# Mutating a nanobody against an RNA polymerase sigma factor

The target was an RNA polymerase sigma factor from Flavobacteriaceae, or possibly one domain of it.

Target sequence: MNQMEQEKLFMDWFDKYQGVIIKIARSFTSSADDFDDLYQEIIIQIWKSTVYFRGESSAMTWVYKVAINRATLWKKRESKRLELVKSIDLPLTLLKMDDGYPDHFEYLYEGIRKLNKIDRSLILLVLDEVSHKEISQIMGLSESAVGVRIHRVKKKLLGLIKRD

Starting nanobody, numbered sequentially rather than by an antibody scheme: QVQLVESGGGLVQAGGSLRLSCAASGRTYGILSMGWFRQAPGKEREFVAAINYVGGTTYYADSVKGRFTISRDNAKNTVYLQMNSLKPEDTAVYYCAAPNKLSSEMDPSEVHYWGQGTQVTVSS

Structure prediction before any mutation:
């Protein structure tokens, strides 16, 4: 694939799926600086991935999978960095206290960030109205496992954001 | 939400060199490329150079090829334009630009963010 073909393919994916990329980056980060860093890493990885896409899945499945995998790796590196900072007895809240997204859904994303990686990915796909069939393909889970797990995750998340 | 700030403009003799800088601040996550446009008095803004962030590819207007070099620092928030062998016709206000697209050459209408501009004057 030449560079001009790669640019056209990447821009098609970016135009269609940047909202998904934003949601993934937002769910794995708690500050504006971390969001910007992760988003940029995801974008670069999606660019690099274009040469390996063979159409054996939908482009959305491919982009989502690349984005989730990169975000997971980034989070592992961030956790390792945070463990180092904690060794000098610095409160973890200082590392998370600037969420640069003043958003009326702020408490929703706080709840989403408390979910494990699989549950977080599932709920983000549900928020994008992705079918359970497509979710099973993206996540590598059976459709029955997807359905059961989404039901449980919705209840868990509603409990986390419910206003008593 | 993104602010672009140019620096490095000034007066230089023909044949001389200048290096322009453009620092991007704010929420820069959606910027896929940055570049430079220029506007001479009484003329429309014209494309000068651009660099794409994801591939590192550079693009130049024909009038500046071989004389100007666009580059980006490791922090990826600052773009530079090295201008060599300057001519009086390079005299213009130079604007940093952040378009929404990867492009080999950009129309001003495709630019989402503009800087305030920096004056470059090349005397004979």
């Amino acid at each position: 694939m030449n560079q001009m073909e790669q640019e056209k393919l990447f821009m098609d994916w970016f135009d269609k799926y940047q909202g998904v990329i934003i949601k993934i980056a937002r769910s794995f980060t708690s500050s504006a600086d971390d969001f910007d860093d992760l988003y940029q890493e995801i974008i670069i990885q999606i660019w690099k991935s274009t040469v390996y896409f063979r159409g054996e899945s939908s482009a959305m499945t491919w982009v989502y999978k690349v984005a989730i995998n990169r975000a997971t790796l980034w989070k592992k590196r961030e956790s390792k960095r945070l463990e180092l900072v904690k060794s000098i007895d610095l409160p973890l809240t200082l590392l998370k206290m600037d969420d640069g997204y003043p958003d009326h859904f702020e408490y929703l994303y706080e709840g989403i960030r408390k979910l494990n990686k699989i549950d977080r990915s599932l709920i983000l796909l549900v928020l994008d109205e992705v079918s359970h069939k497509e979710i099973s393909q993206i996540m590598g889970l059976s459709e029955s496992a997807v359905g059961v797990r989404i039901h449980r995750v919705k209840k868990k998340l509603l409990g986390l954001i419910k206003r008593d | 939400q993104v602010q672009l700030v140019e620096s490095g403009g000034g007066l230089v003799q023909a044949g001389g060199s200048l290096r322009l800088s453009c620092a991007a601040s704010g929420r820069t996550y959606g910027i896929l490329s940055m570049g430079w446009f220029r506007q001479a008095p009484g003329k429309e803004r014209e494309f000068v150079a651009a660099i794409n962030y994801v591939g590192g590819t550079t693009y130049y207007a024909d009038s500046v090829k071989g004389r100007f070099t666009i580059s980006r620092d490791n922090a990826k928030n600052t773009v530079y334009l090295q201008m060599n062998s300057l001519k009086p016709e390079d005299t213009a206000v130079y604007y940093c630009a952040a378009p929404n697209k990867l492009s080999s050459e950009m129309d001003p209408s495709e630019v989402h963010y503009w800087g305030q501009g920096t004056q470059v004057t090349v005397s004979s």

None of these binders was made or assayed; all structures and effects on binding are predictions.

1. The first variant carried leucine in place of Val54 in CDR2, with arginine in place of Lys101 and aspartate in place of His112 in CDR3. Val54 had rested against target Phe10 and Trp47, Lys101 had grazed target Met11, and His112 had made no lasting contact. The modelled interface improved over the starting design, and this variant became the reference, the design on which further variants were built and judged. Leu54 additionally reached target Ile43 and Ile44, while Arg101 lay against Met11 and formed a salt bridge with target Asp15; Asp112 found no partner. Binder Tyr29 also gained contact with target Gln40, and binder Leu102 with target Trp47. Fuller hydrophobic packing and the new charge pair were both plausible causes, but the mutations were not separated here.

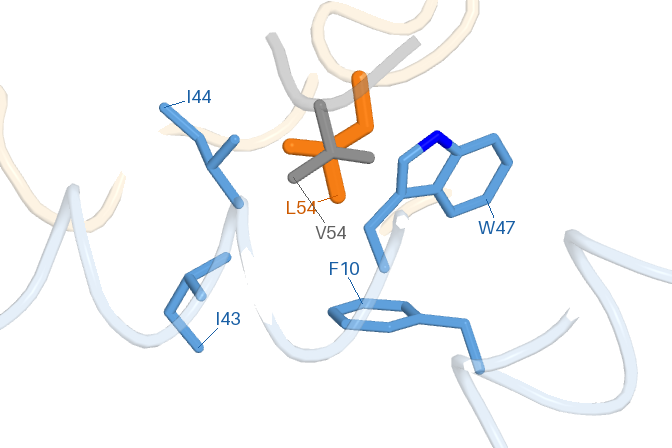
Leucine in place of Val54 beside target Phe10, Ile43, Ile44 and Trp47, with the old side chain gray, the new one orange and target residues blue. In every panel, a dashed line is a polar contact in that particular model; the discussion ignores those that don't recur across predictions.

2. Histidine was put in place of Asn52, a CDR2 residue that had hydrogen-bonded to target Glu7. The variant ranked lower than the reference. Histidine kept the bond, but binder Tyr29 lost target Gln40, and binder Leu102 lost target Trp47. The bulkier ring may have preserved its own interaction at the cost of packing elsewhere.

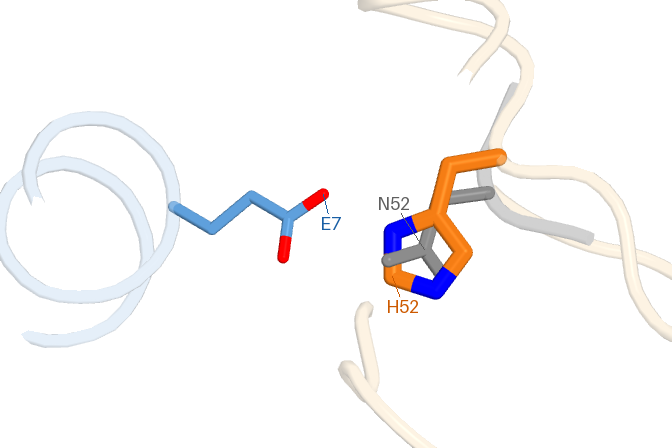
Histidine in place of Asn52, with target Glu7.

3. This variant had methionine in place of Leu54, which had nestled against target Phe10, Ile43, Ile44 and Trp47. The result was a predicted loss. Methionine reached the same hydrophobic patch, although binder Tyr29 parted from target Gln40. Its flexible, unbranched chain probably fitted less snugly than leucine and cost more to hold still.

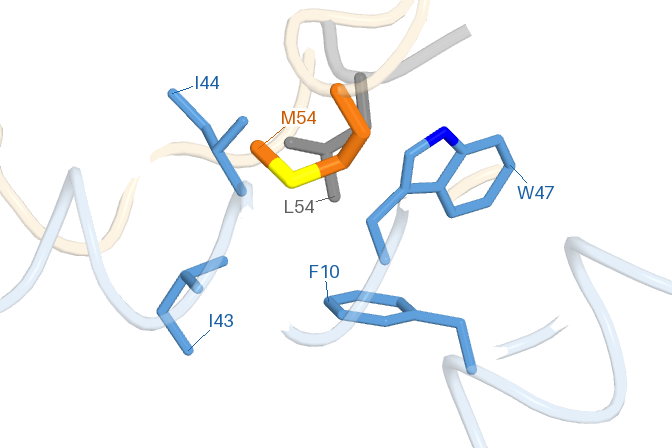
Methionine in place of Leu54, with target Phe10, Ile43, Ile44 and Trp47.

4. Three mutations came together: alanine in place of Ser33, isoleucine in place of Leu54 and serine in place of Thr57. Ser33 in CDR1 had lacked a stable partner, Leu54 had covered the hydrophobic patch, and Thr57 in CDR2 had hydrogen-bonded to target Gln3 and Glu7 while leaning on Gln3. The ranking was essentially unchanged, and the reference stayed. Ala33 remained unengaged, Ile54 missed target Ile44, and Ser57 kept the hydrogen bonds without the packing; binder Tyr29 lost target Gln40. These conservative replacements seemed tolerable as a set, though opposing effects could have cancelled.

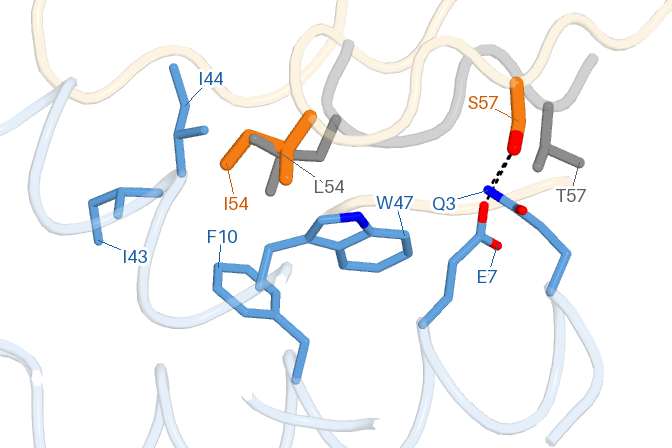
Isoleucine in place of Leu54 and serine in place of Thr57, with target Gln3, Glu7, Phe10, Ile43, Ile44 and Trp47.

5. Proline was introduced in place of Ser103, a CDR3 residue with no persistent target contact. By the model, this variant was more likely to bind, and it became the reference. Pro103 only brushed target Glu7, while binder Leu32 gained packing against target Phe10. Because proline restricts the backbone, it may have steadied the loop bearing Arg101 and Leu102.

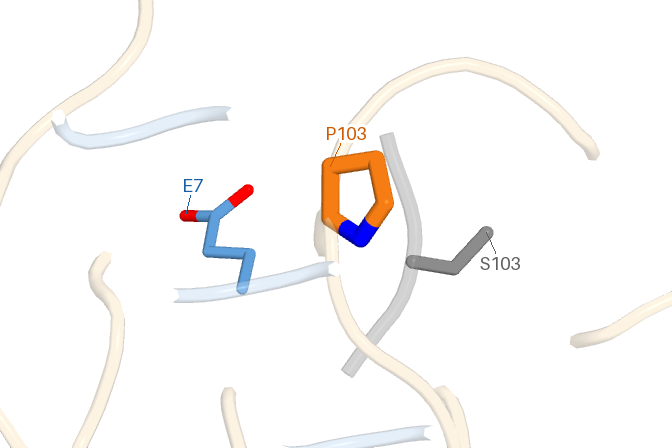
Proline in place of Ser103, near target Glu7.

6. The next variant combined lysine in place of Arg27 and lysine in place of Gly30, both in CDR1, with leucine in place of Gly55 in CDR2. Arg27 had lain against target Asp36 in a salt bridge, while the glycines had lightly touched target Tyr39 and Trp47, respectively. A large predicted loss followed. The nanobody could no longer be placed reliably on the target, so no new contacts could be assigned. A disturbed salt bridge or crowding at either former glycine might have been responsible.

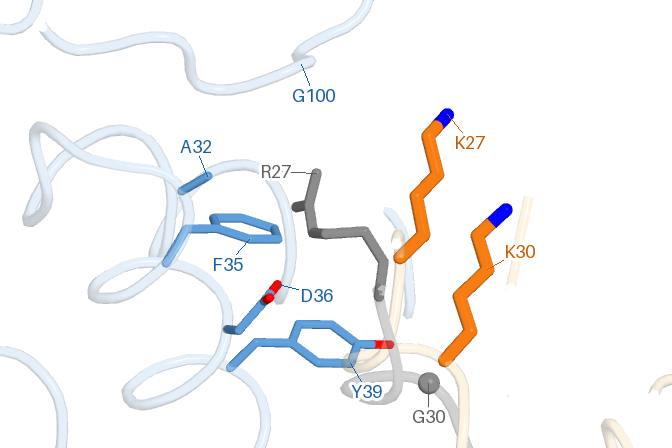
Lysines in place of Arg27 and Gly30, with target Ala32, Phe35, Asp36, Tyr39 and Gly100.

7. Leucine was tried in place of Tyr53, which had sat in CDR2 without consistently touching the target. The variant ranked higher and was adopted as the reference. Leu53 made no lasting contact either, so the contacts did not explain the gain. An indirect effect on neighbouring Asn52 and Leu54 was one possibility.

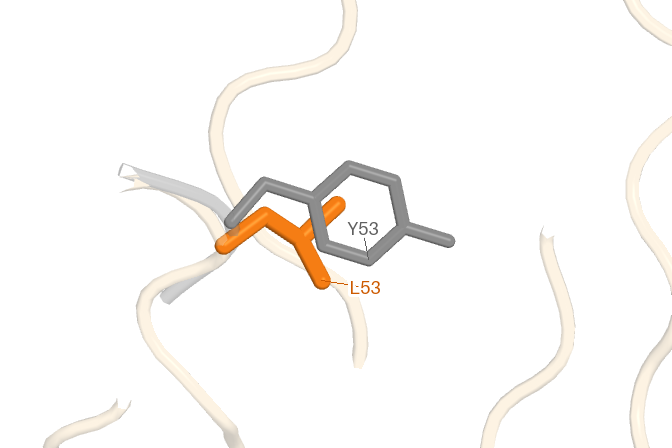
Leucine in place of Tyr53, with no target residue close enough to be drawn.

8. Valine was put in place of Leu54, which had spanned target Phe10, Ile43, Ile44 and Trp47. The modelled interface deteriorated. Valine touched the same residues, but the hydrogen bond from binder Asn52 to target Glu7 disappeared. Being one carbon smaller, valine may have reached the patch only through a shift in CDR2.

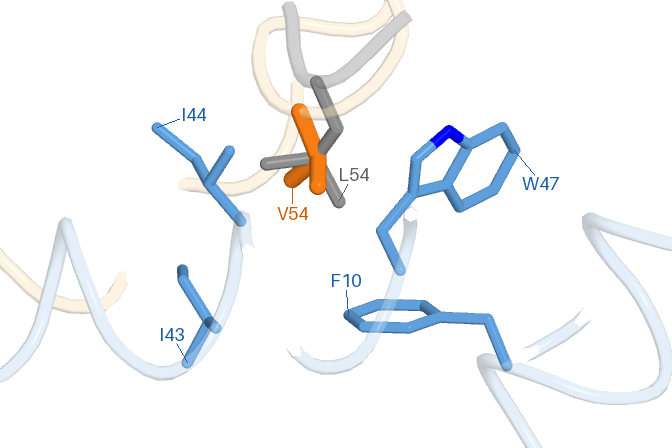
Valine in place of Leu54, facing target Phe10, Ile43, Ile44 and Trp47.

9. Threonine in place of Leu54 again altered the residue covering the target's hydrophobic patch. This variant ranked far lower, and its position on the target became uncertain. Threonine resembles valine in size and shape but has a hydroxyl instead of one methyl group. The greater loss therefore suggested a penalty for burying a polar group against nonpolar side chains.

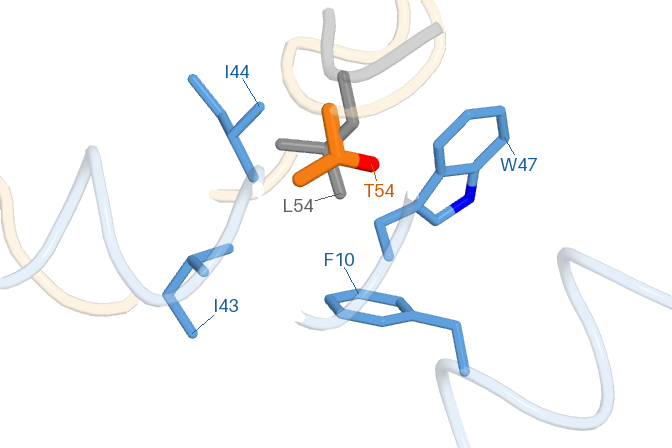
Threonine in place of Leu54, with target Phe10, Ile43, Ile44 and Trp47.

10. This variant carried phenylalanine in place of Gly55, which had just skimmed target Trp47. The model judged it much less likely to bind. No dependable bound arrangement emerged. The large ring probably lacked room, or the CDR2 turn needed backbone angles that glycine adopts most easily. Either explanation could also have applied to Leu55 in variant 6.

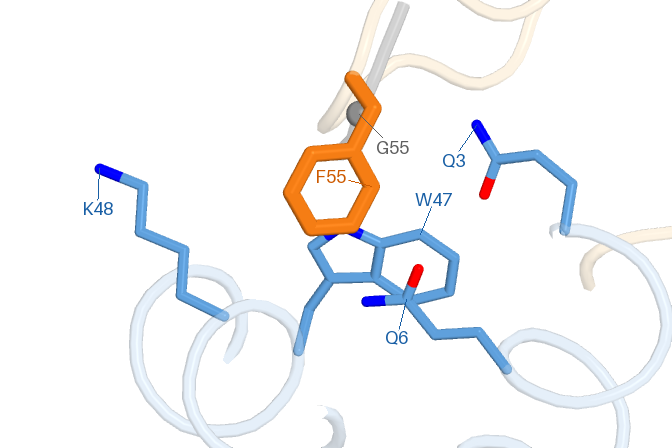
Phenylalanine in place of Gly55, laid onto the reference's pose, with target Gln3, Gln6, Trp47 and Lys48.

11. Alanine was introduced in place of Pro99, a CDR3 residue without a regular partner on the target. The mutation brought a predicted gain and was carried into the reference. Ala99 made no stable contact itself, but binder Ser104 gained a hydrogen bond to target Glu7, while binder Leu32 lost target Phe10 and Met11. Removing the proline may have let the loop settle into a better position for that bond.

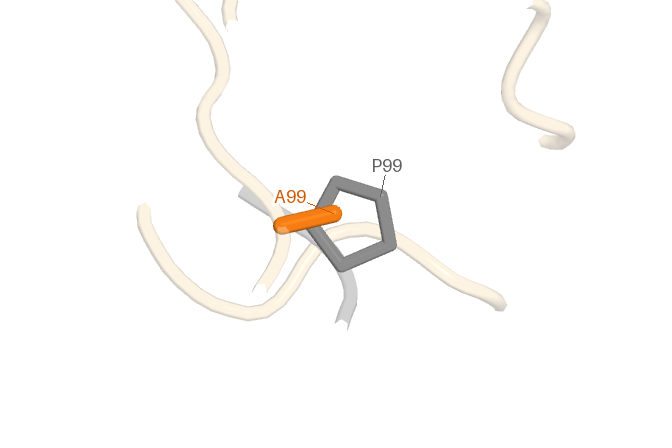
Alanine in place of Pro99, with no target residue near enough to show.

12. Alanine in place of Leu54 shortened the side chain that had met target Phe10, Ile43, Ile44 and Trp47. The variant ranked below the reference. Ala54 retained only Trp47, and binder Arg27, Tyr29 and Asn52 lost, respectively, packing against target Asp36, contact with Gln40 and the bond to Glu7. Binder Leu32 regained target Phe10 and Met11, and binder Tyr59 pressed against Glu7, but this apparently did not compensate for the poorly covered patch.

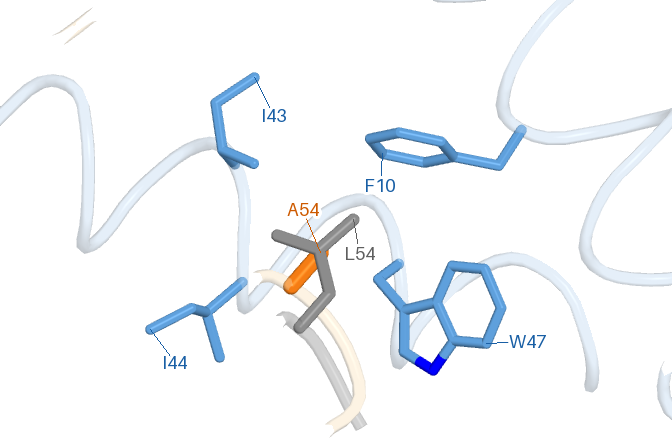
Alanine in place of Leu54, with target Phe10, Ile43, Ile44 and Trp47.

13. Glutamine in place of Thr28 was combined with valine in place of Leu54 and leucine in place of Tyr59. Thr28 in CDR1 had grazed target Gln40, Leu54 had occupied the hydrophobic patch, and Tyr59 in CDR2 had hydrogen-bonded to target Glu7. Together they produced a predicted loss. Gln28 brushed target Asp36, Val54 still met the patch, and Leu59 had no steady partner. Glu7 also lost its bonds to binder Asn52 and the Ser104 backbone. Binder Tyr29 left target Gln40, although binder Leu32 recovered target Phe10 and Met11. The depleted bonding around Glu7 was a likely contributor, but no single mutation could be blamed.

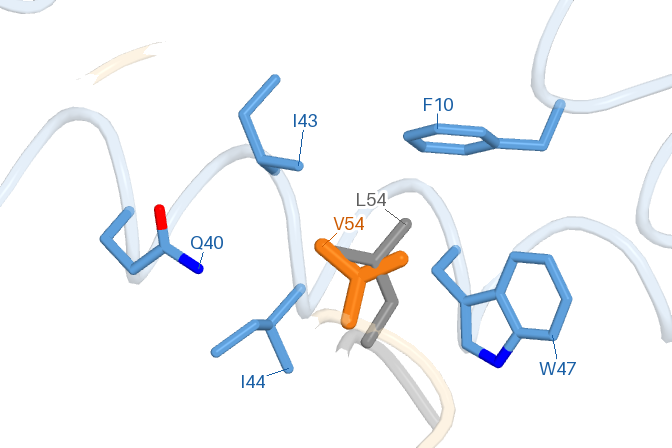
Valine in place of Leu54, with target Phe10, Gln40, Ile43, Ile44 and Trp47.

14. Alanine in place of Gly55 added a methyl group where the binder had made only glancing contact with target Trp47. The modelled interface deteriorated. Ala55 packed against Trp47, but binder Ser104 lost both its backbone and side-chain hydrogen bonds to target Glu7. Even a methyl seemed enough to shift the nanobody, consistent with the larger penalty for phenylalanine.

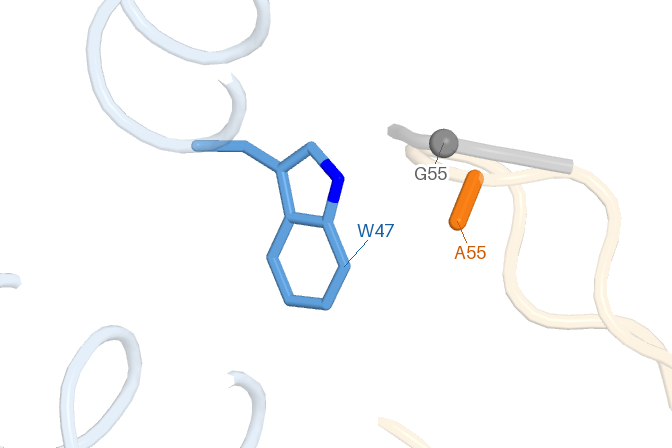
Alanine in place of Gly55, beside target Trp47.

15. Leucine in place of Tyr59, a hydrogen-bond partner of target Glu7, was now examined alone. By the model, the variant was less likely to bind. Leu59 made no lasting contact, and Glu7 again lost its bonds to binder Asn52 and the Ser104 backbone. Binder Tyr29 lost target Gln40, while binder Leu32 gained target Met11. Tyrosine's reach and hydroxyl probably supported the wider network around the carboxylate, which leucine could not do.

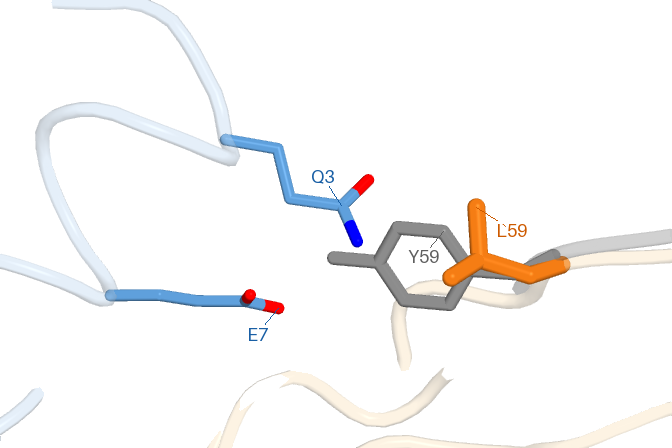
Leucine in place of Tyr59, with target Gln3 and Glu7.

16. Valine in place of Leu54, at the hydrophobic patch, was tried singly in the reference that now contained Ala99. It ranked lower, as in variant 8. Valine kept leucine's partners and binder Leu32 gained target Met11, but binder Arg27 and Tyr29 lost packing against target Asp36 and Gln40, respectively, and binder Asn52 lost its bond to Glu7. The repeated result suggested that leucine's extra reach helped seat the rest of the interface.

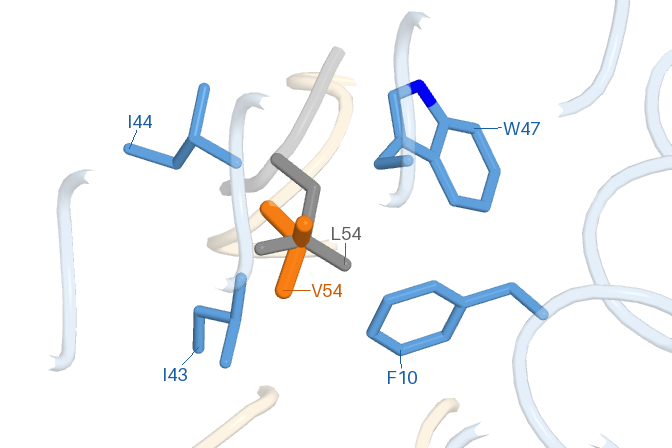
Valine in place of Leu54, alongside target Phe10, Ile43, Ile44 and Trp47.

17. Leucine was put in place of Pro103, which had lightly touched target Glu7. The outcome was a predicted loss. Leu103 found no stable partner, binder Leu54 lost target Ile44, and the Ser104 backbone no longer bonded to Glu7. Binder Thr57 exchanged its packing against target Gln3 for a hydrogen bond to Glu7. Proline had now outranked both serine and leucine, pointing to backbone restraint as its likely contribution.

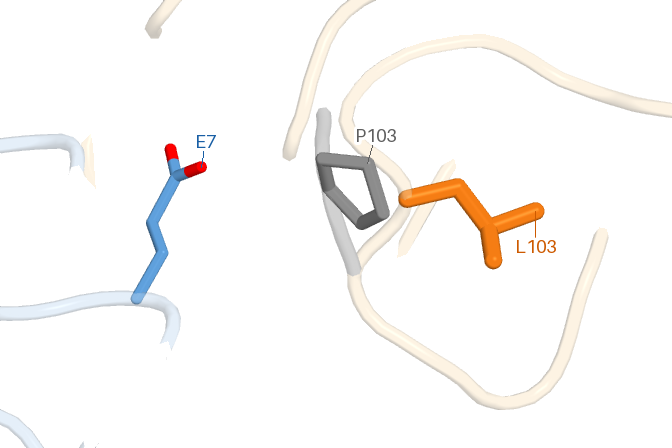
Leucine in place of Pro103, near target Glu7.

18. Phenylalanine in place of Tyr29 removed the hydroxyl from a CDR1 ring that had lain against target Phe35, Asp36, Tyr39 and Gln40. The modelled interface deteriorated sharply. No trustworthy placement of the nanobody remained. The hydroxyl may have suited the polar surroundings of Asp36 and Gln40, but no hydrogen bond had been identified for it, and the contacts did not explain so large a loss.

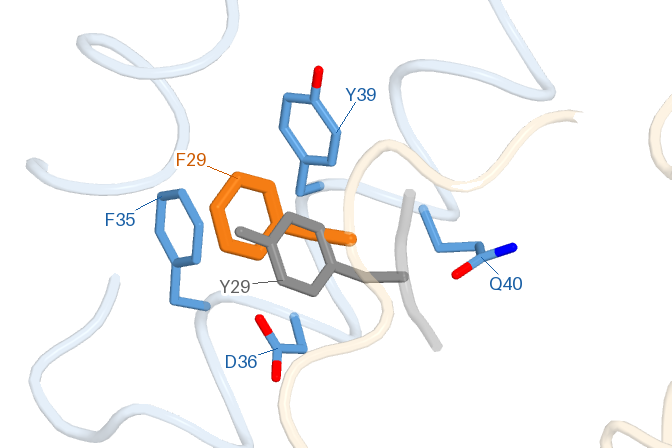
Phenylalanine in place of Tyr29, with target Phe35, Asp36, Tyr39 and Gln40.

The best design overall was variant 11, which ranked far above the start and had a confidently predicted interface. It carried leucines in place of Tyr53 and Val54, alanine in place of Pro99, arginine in place of Lys101, proline in place of Ser103 and aspartate in place of His112.

Final sequence: QVQLVESGGGLVQAGGSLRLSCAASGRTYGILSMGWFRQAPGKEREFVAAINLLGGTTYYADSVKGRFTISRDNAKNTVYLQMNSLKPEDTAVYYCAAANRLPSEMDPSEVDYWGQGTQVTVSS

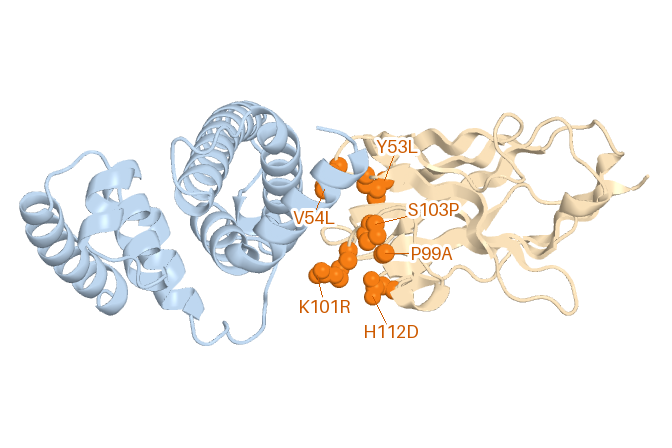
The whole final complex, with the target pale blue, the binder pale orange and the side chains that differ from the start shown as orange spheres.

On this helical target surface, the predictions favored a hydrophobic centre supported by polar contacts. Binder Leu54 covered target Phe10, Ile43, Ile44 and Trp47, and binder Leu102 lay against target Glu7, Phe10, Met11 and Trp47. Position 54 called for a branched, nonpolar side chain of leucine's size: isoleucine was tolerated in a combined variant, whereas valine, alanine and methionine ranked lower, and threonine far lower.

Around that centre, the model favored tyrosine at binder position 29 and hydrogen-bond donors for target Glu7, supplied by binder Asn52, Tyr59 and Ser104. Binder Arg27 and Arg101 paired with target Asp36 and Asp15, although neither position was mutated alone. Binder residues with little or no contact also mattered, with leucine preferred at 53, alanine at 99 and proline at 103, perhaps through loop shape. In the binder, the predictions argued against histidine at 52 and leucine at 59 or 103, and most strongly against making position 54 polar, removing the Tyr29 hydroxyl or adding bulk at Gly55, where even alanine was unfavorable.